Our target was the sulfur carrier subunit of molybdopterin synthase from Carboxydothermus, a small protein that supplies sulfur for making the molybdenum cofactor. The site combined a patch of beta sheet bearing aromatic side chains, its neighboring loops, and the C-terminal tail, which ends in two glycines.

The target sequence was: MSNISVQVKVDNFLLKNSLRLKACHEIVEVPELSSISTLLEIIGLNKDLISFVTVNGERKDLAYKLQENDVVAFYPYISGG

We started from this 78-residue minibinder: DLAKARDLLKGYKPKTQRFALSVFPEMAAVAEKLGNKDDSKESRAALLKLAKKRAKEKGLKFSDDEFNTIISIYFLMQ

Predicted structure:
Amino acid sequence: MSNISVQVKVDNFLLKNSLRLKACHEIVEVPELSSISTLLEIIGLNKDLISFVTVNGERKDLAYKLQENDVVAFYPYISGG
Amino acid sequence: DLAKARDLLKGYKPKTQRFALSVFPEMAAVAEKLGNKDDSKESRAALLKLAKKRAKEKGLKFSDDEFNTIISIYFLMQ
């Protein structure tokens, strides 16, 4: 079993709250069959900050199994309002 | 694509959703003029200025964090 590469997109707020991301758009290697939940653990980002996530522009739940070259965008929760 | 934007914004409060949809086209025009699709200091500052001006005109109040989140949603949807 090998790693796959996915693209991770976050805004500046989520970037600041990630233990391992260094840029708002970054390639991240994860084991094959990793979920979005596993990706969050790998990049050190708390799921409670995430309102929803998209993969290739489509909303997915955190159990979605990532595939090679997926583009994963994490959308922050807007507090207040 | 505003239809995709509307669908993605359903998870946000109605006030935030309506405001974001109203300013996203102008944000796109500003970003195009700057020639930068990415979340940079220059592009974010320009979009923040636009968003604050439009919210004021509409009598809407958002915190700085809320404005920055709206801008982040714009960038992430690109």
């Amino acid at each position: 079993m090998s790693n796959i590469s996915v693209q991770v997109k976050v805004d500046n707020f989520l970037l600041k709250n990630s233990l391992r991301l260094k840029a708002c758009h970054e390639i991240v290697e994860v084991p094959e069959l990793s979920s979005i939940s596993t990706l969050l653990e790998i990049i050190g980002l708390n799921k409670d900050l995430i309102s929803f996530v998209t993969v290739n522009g489509e909303r997915k739940d955190l159990a979605y199994k990532l595939q090679e070259n997926d583009v994963v965008a994490f959308y922050p929760y807007i507090s207040g309002g | 694509d505003l239809a995709k934007a509307r669908d993605l914004l359903k998870g946000y409060k109605p006030k935030t959703q309506r405001f974001a949809l109203s300013v996203f086209p102008e944000m796109a025009a500003v970003a195009e003029k700057l020639g930068n699709k990415d979340d940079s200091k220059e592009s974010r500052a320009a979009l923040l200025k636009l968003a604050k001006k439009r919210a004021k005109e509409k009598g809407l109040k958002f915190s700085d964090d809320e404005f920055n989140t709206i801008i982040s949603i714009y960038f992430l949807m690109q």

At the outset, binder Leu8 and Tyr12 rested against target Phe52, while binder Tyr12, Thr16, Glu66, Thr69 and Ile73 gathered around Ile78 in the target's tail. All the structures and binding changes here were computed from predicted interfaces, and none was measured. Each variant was built on the running best and compared with it.

## Variant 1: K37A

K37A was computed to be about neutral, so we kept the starting design. Neither lysine nor alanine at this binder loop position made a lasting contact with the target. Some contacts shifted elsewhere, with binder Tyr12 letting go of target Phe52 and Pro76, but to no clear net effect.

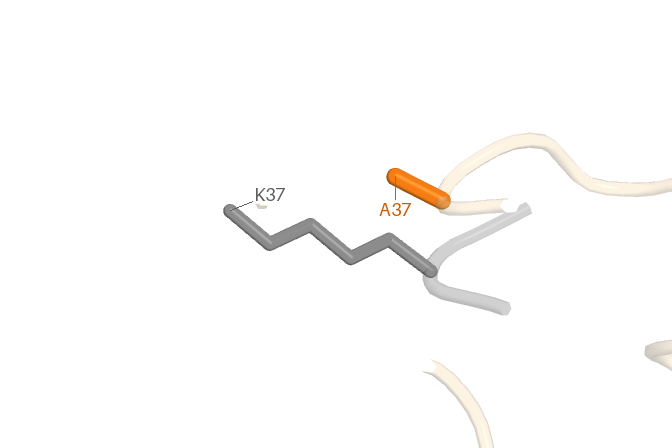
K37A is shown with the old side chain in gray and the new in orange; target residues, blue in close-ups, are too distant to appear here. Dashes in these pictures mark polar contacts in a single prediction; the description keeps to bonds found in a majority of the models.

## Variant 2: L8Q+K10L

L8Q+K10L, in the binder's first helix, underperformed in silico. Leu8 had leaned on target Phe52, and Lys10 had grazed target Arg59. The variant could not be placed reliably, so its contacts were unknown. A polar amide may have been a poor partner for the phenylalanine ring, but neither substitution was tested alone.

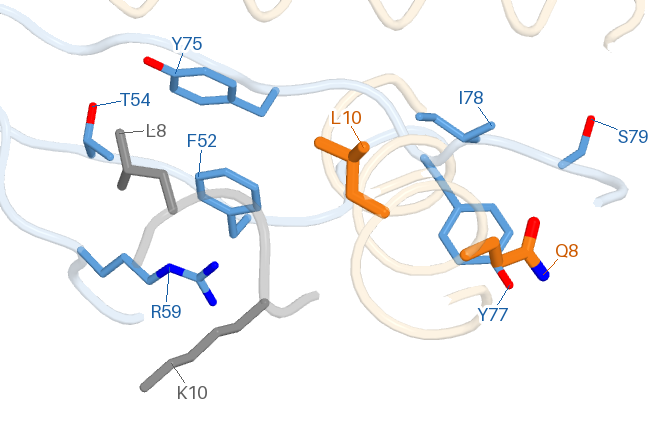
L8Q+K10L is overlaid on the earlier pose, near target residues including Phe52, Thr54 and Arg59.

## Variant 3: R44W+F75Y

The pair R44W+F75Y was expected to hurt binding and was set aside. Binder Arg44, in the third helix, had no persistent partner on the target, and binder Phe75, in the fourth, only brushed target Lys9. No dependable pose emerged afterward, and such sparse contacts did not explain why.

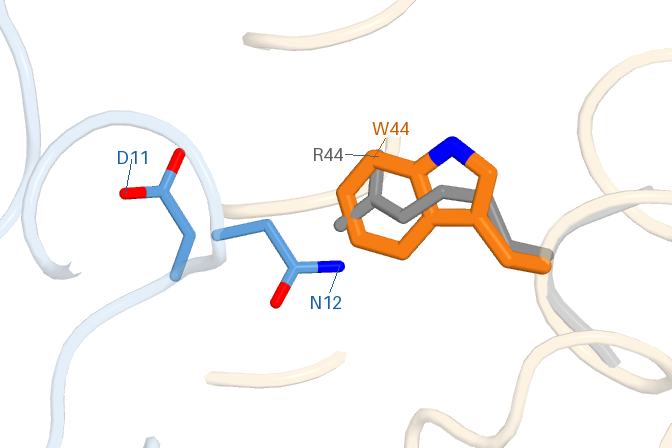
R44W is superimposed on the earlier pose beside target Asp11 and Asn12.

## Variant 4: L76T

On its own, L76T was computed to be unfavorable. This leucine in the binder's fourth helix had touched target Lys9, Val10 and Tyr75, with its backbone hydrogen-bonded to that tyrosine. With threonine, the pose became uncertain. Perhaps the beta-branched side chain fitted this surface poorly or disturbed the helix.

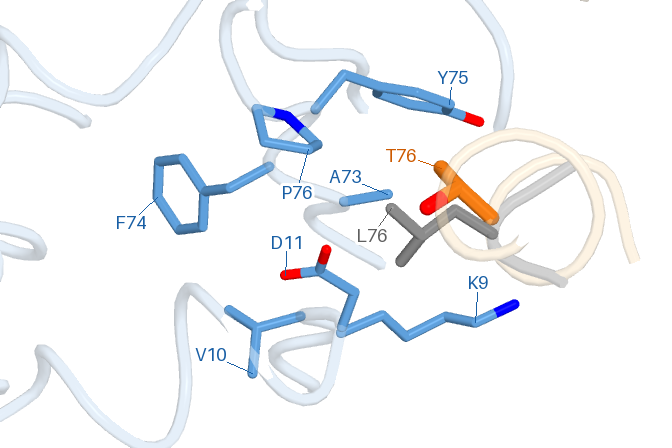
L76T is overlaid on the earlier pose, with target neighbors including Lys9, Val10 and Tyr75.

## Variant 5: K15A

K15A outperformed the starting design in silico by a wide margin and became the running best. The lysine, in the binder's second helix, had only skimmed target Gly81, and the alanine made no lasting contact.

The gains appeared elsewhere. Binder Asp7 formed a salt bridge with target Arg59, binder Thr16 hydrogen-bonded to the backbone of target Gly80, and binder Asp65 met target Phe13. Alanine favors helices, so it may have steadied this segment and let the binder settle differently against the tail.

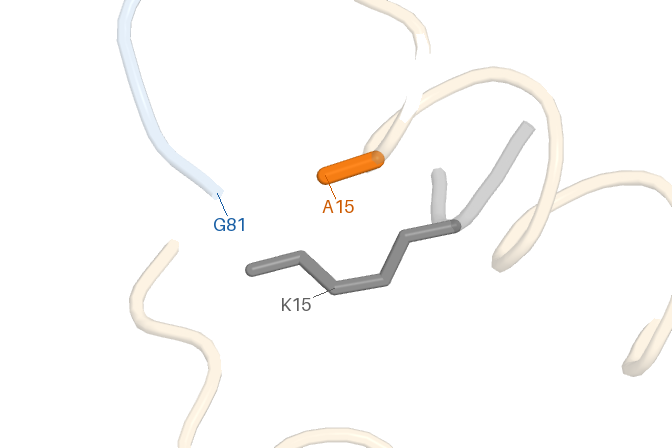
K15A is shown beside target Gly81.

## Variant 6: S72R+I73S

S72R+I73S was far inferior by the score. In the running best, Ser72 of the fourth helix lightly touched target Tyr75, and its neighbor Ile73 now lay against target Phe52 and Tyr75. The variant had no convincing placement. Removing a hydrophobic partner for those rings was a plausible cause, although the long arginine could also have interfered.

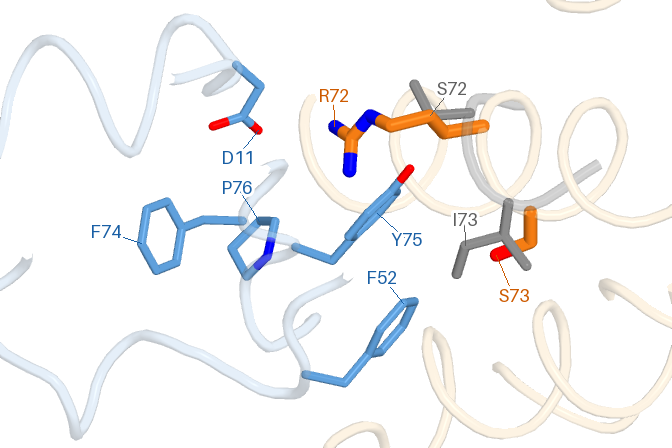
S72R+I73S is superimposed on the earlier pose near target Asp11, Phe52 and Tyr75.

## Variant 7: L8F+F62Y

L8F+F62Y was expected to help binding, and both substitutions were carried forward. Binder Leu8 had contacted target Phe52 and Arg59, whereas Phe8 kept only Phe52. In a binder loop, Tyr62 lay along target Ile78, Gly80 and Gly81, just as phenylalanine had.

Binder Glu66 gained a hydrogen bond to target Ser79, while binder Asp7 lost its salt bridge and binder Thr16 its bond to target Gly80. Aromatic packing at position 8 or a better-seated tail could have outweighed those losses, but we could not credit either substitution separately.

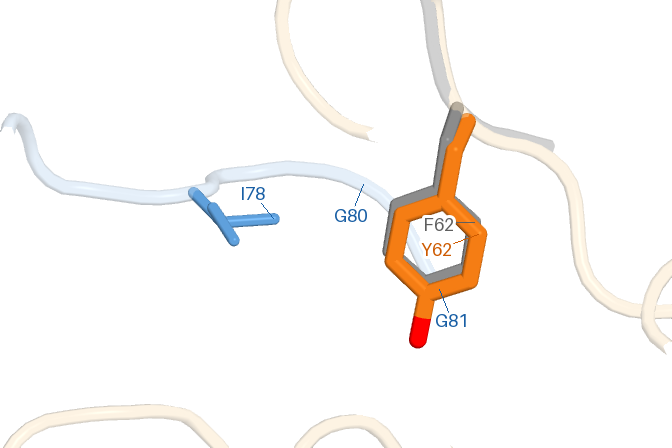
F62Y is shown with target Ile78, Gly80 and Gly81.

## Variant 8: I70Y+L76W

I70Y+L76W was computed to be strongly unfavorable. Binder Ile70 had sat against target Ile78, and binder Leu76 had by now come to rest among target Phe52, Thr54, Gly57 and Tyr75. No reliable complex was predicted. Both fourth-helix positions were already in contact with the target, so the larger rings may have lacked room.

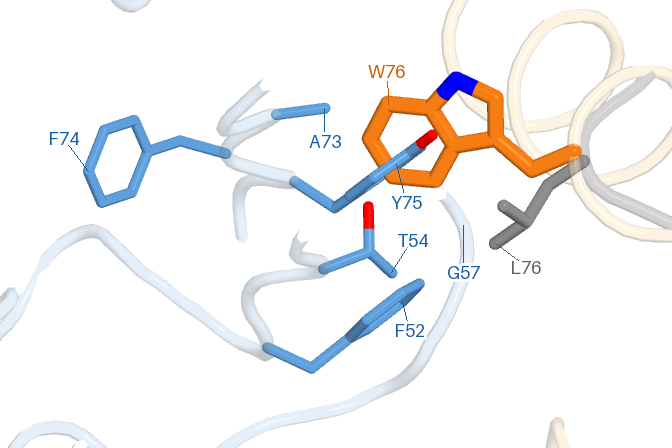
L76W is overlaid on the earlier pose among target Phe52, Thr54, Gly57 and Tyr75.

## Variant 9: K10R+E66T

With K10R+E66T, the design underperformed badly in silico. Binder Lys10 had been close to the positive charge of target Arg59, and Arg10 made no sustained contact. Binder Glu66, in the fourth helix, had hydrogen-bonded to target Ser79 and Gly80, whereas Thr66 retained only the packing against target Ile78.

Binder Tyr12, Lys13 and Thr16 also lost interactions with the tail, though Lys13 now touched target Gly81. Threonine was probably too short to replace glutamate's bonds, but its effect was not isolated.

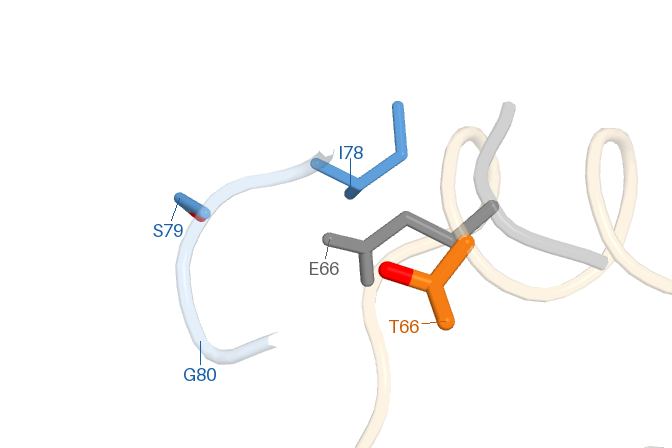
E66T is shown next to target Ile78, Ser79 and Gly80.

## Variant 10: D7Y+K13Y

By the score, D7Y+K13Y was inferior to the running best. Binder Tyr7 kept the backbone hydrogen bond to target Arg59 and added packing against it. Binder Tyr13, in a loop, lay against target Ser79 and Gly80 but gave up lysine's bond to the Ser79 backbone.

Binder Glu66 also lost its bond to target Gly80, although binder Thr16 and Asp65 gained polar contacts. These mixed changes offered no clear explanation.

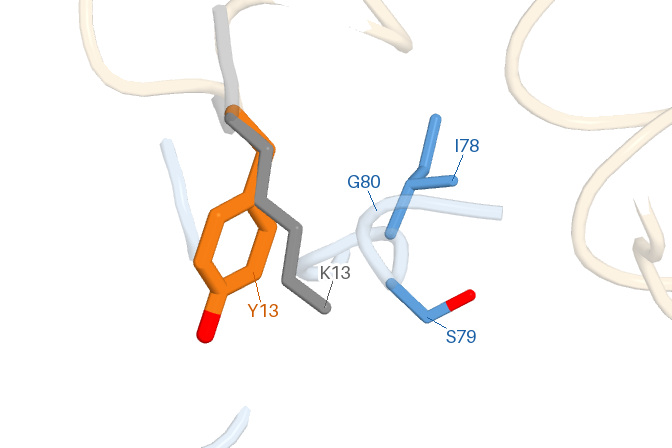
K13Y is shown alongside target Ile78, Ser79 and Gly80.

## Variant 11: L60F+Y62W

L60F+Y62W was expected to hurt considerably. In this binder loop, Leu60 had touched target Gly81, and Tyr62 had spanned target Ile78, Gly80 and Gly81. Afterward, Phe60 had no stable partner and Trp62 reached only Ile78. The backbone hydrogen bond between binder Lys61 and target Gly81 also disappeared. Glycines allow a very close approach, and the bulkier pair probably spoiled that fit.

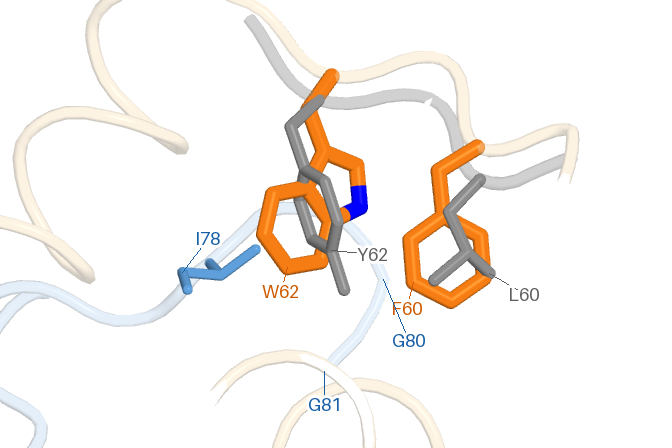
L60F+Y62W is shown with target Ile78, Gly80 and Gly81.

## Variant 12: K61S

K61S came out about level by the score and was not retained. Like lysine, serine at this binder position made a backbone-to-backbone hydrogen bond with target Gly81. The side chain took no part in that bond, which likely explained the tolerance.

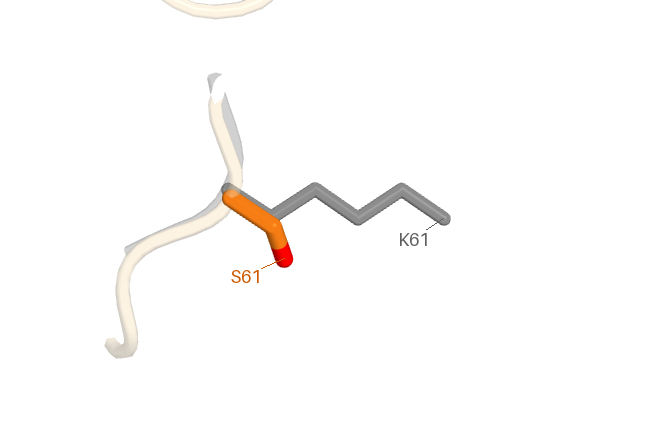
K61S is shown with no target residue near enough to draw.

## Variant 13: N36T+L76D

N36T+L76D was computed to be favorable and became the running best. Binder loop position 36 had no lasting target contact before or after. Leu76 had packed against target Phe52, Thr54, Gly57 and Tyr75; Asp76 stayed against Thr54 and Tyr75 and hydrogen-bonded to both. New hydrogen bonds also linked binder Lys4, Thr16 and Ser72 to target Gly57, Gly80 and Tyr75, respectively.

Why might an acid suit a place that leucine had filled? Threonine and tyrosine carry hydroxyls that can donate hydrogen bonds to a carboxylate. That made Asp76 the likelier contributor, though it was never introduced alone.

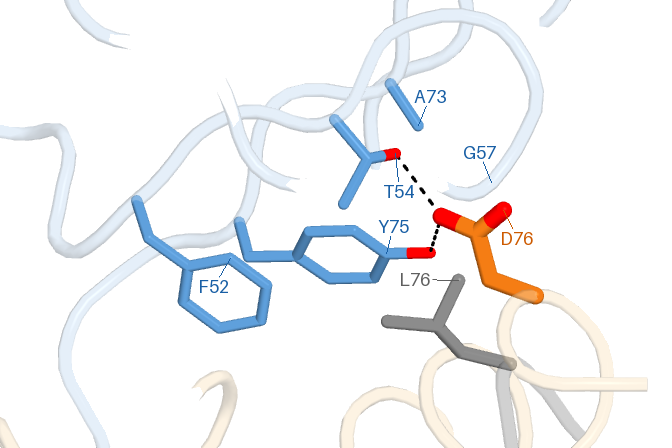
L76D is shown among target Phe52, Thr54, Gly57, Ala73 and Tyr75.

## Variant 14: T16V

T16V was expected to make little difference, and threonine stayed. Valine preserved the binder's packing against target Ile78 but lost the hydrogen bond to the Gly80 backbone. Binder Lys13 picked up a bond to that same glycine, which may have compensated.

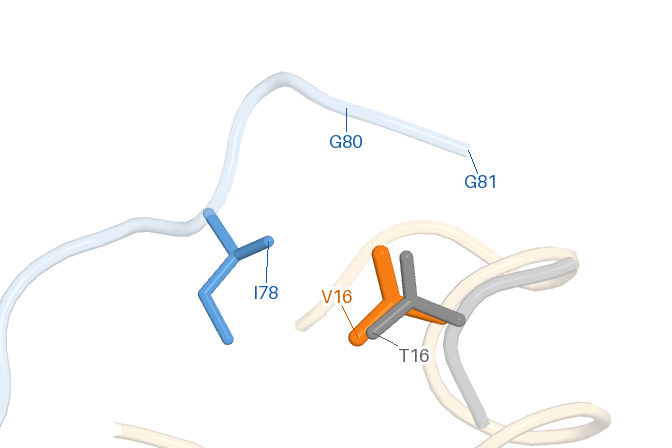
T16V is shown near target Ile78, Gly80 and Gly81.

## Variant 15: S72A+I73E

In silico, S72A+I73E greatly underperformed the running best. Binder Ser72 had bonded through its backbone to target Tyr75, and binder Ile73 had covered target Phe52 and Tyr75. The variant gave no trustworthy pose. Alanine could in principle have kept a backbone bond, so suspicion fell on the loss of isoleucine, as in the earlier pair at these positions.

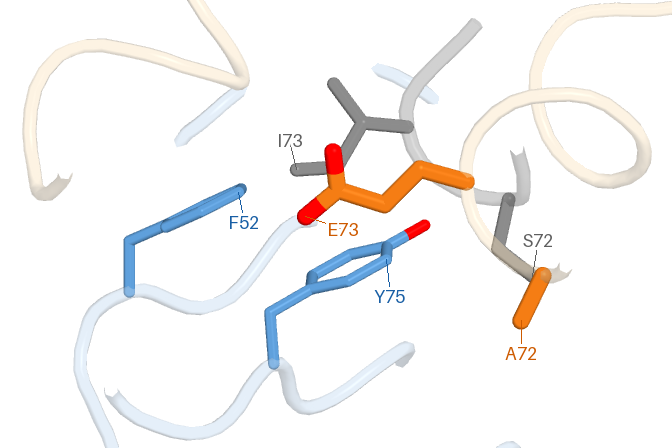
S72A+I73E is superimposed on the earlier pose beside target Phe52 and Tyr75.

## Variant 16: E66Q+D76L

E66Q+D76L was markedly inferior by the score. Binder Gln66 still touched target Ile78 and bonded to Ser79, but lacked glutamate's bonds to the backbone of Ser79 and Gly80. Binder Leu76 regained contact with target Phe52 while forfeiting the hydrogen bonds to Thr54 and Tyr75. Losing either carboxylate could have mattered, and the pair did not tell us which mattered more.

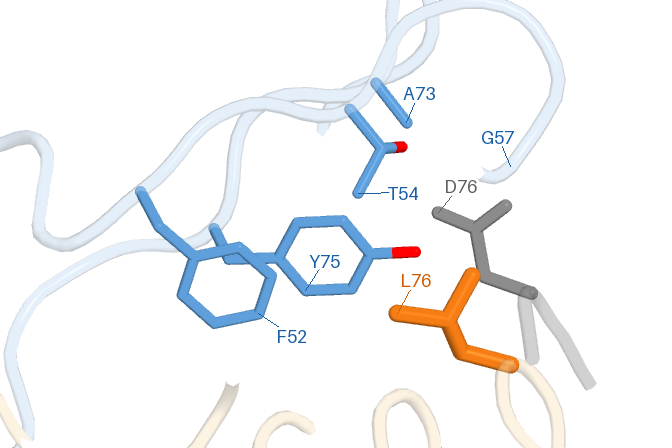
D76L is shown with target Phe52, Thr54, Gly57, Ala73 and Tyr75.

## The overall best

The best design was variant 13, which carried L8F+K15A+N36T+F62Y+L76D and far outperformed the starting design in silico, with a confidently predicted interface.

Its sequence was: DLAKARDFLKGYKPATQRFALSVFPEMAAVAEKLGTKDDSKESRAALLKLAKKRAKEKGLKYSDDEFNTIISIYFDMQ

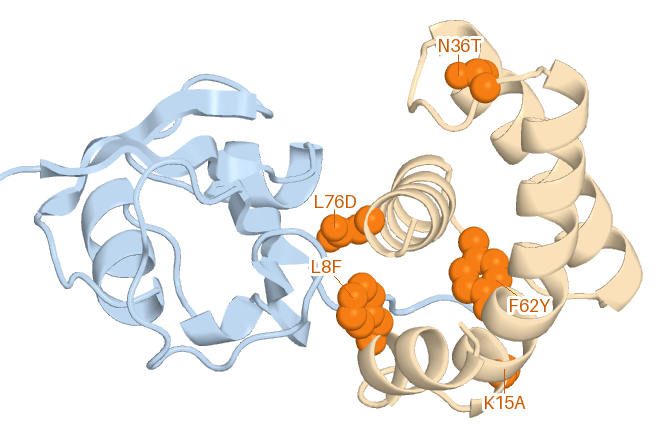
The whole final complex is shown with the target in pale blue, the binder in pale orange and the side chains that differ from the start as orange spheres.

## What this target wanted from a binder

First, the predictions favored a close hold on the target's tail. Binder Tyr12, Thr16, Tyr62, Glu66, Thr69 and Ile70 surrounded target Ile78. Glutamate at binder position 66 reached the tail's backbone, while binder Leu60, Tyr62 and the backbone at 61 held the terminal glycine. Nearby, alanine at binder position 15 was the only substitution computed to help on its own, apparently indirectly.

Second, they favored mixed chemistry over the sheet. Target Phe52 was covered by aromatic side chains at binder positions 8 and 12 and a hydrophobic one at 73, while aspartate at 76 hydrogen-bonded to target Thr54 and Tyr75.

The binder tolerated valine at 16, alanine at 37 and serine at 61. The predictions argued against threonine at 76, polar residues at 73, replacing the carboxylates at 66 and 76, and bulkier rings at 60, 62, 70 and 76. Most of those warnings came from paired substitutions, so they applied more firmly to the pairs than to any single position.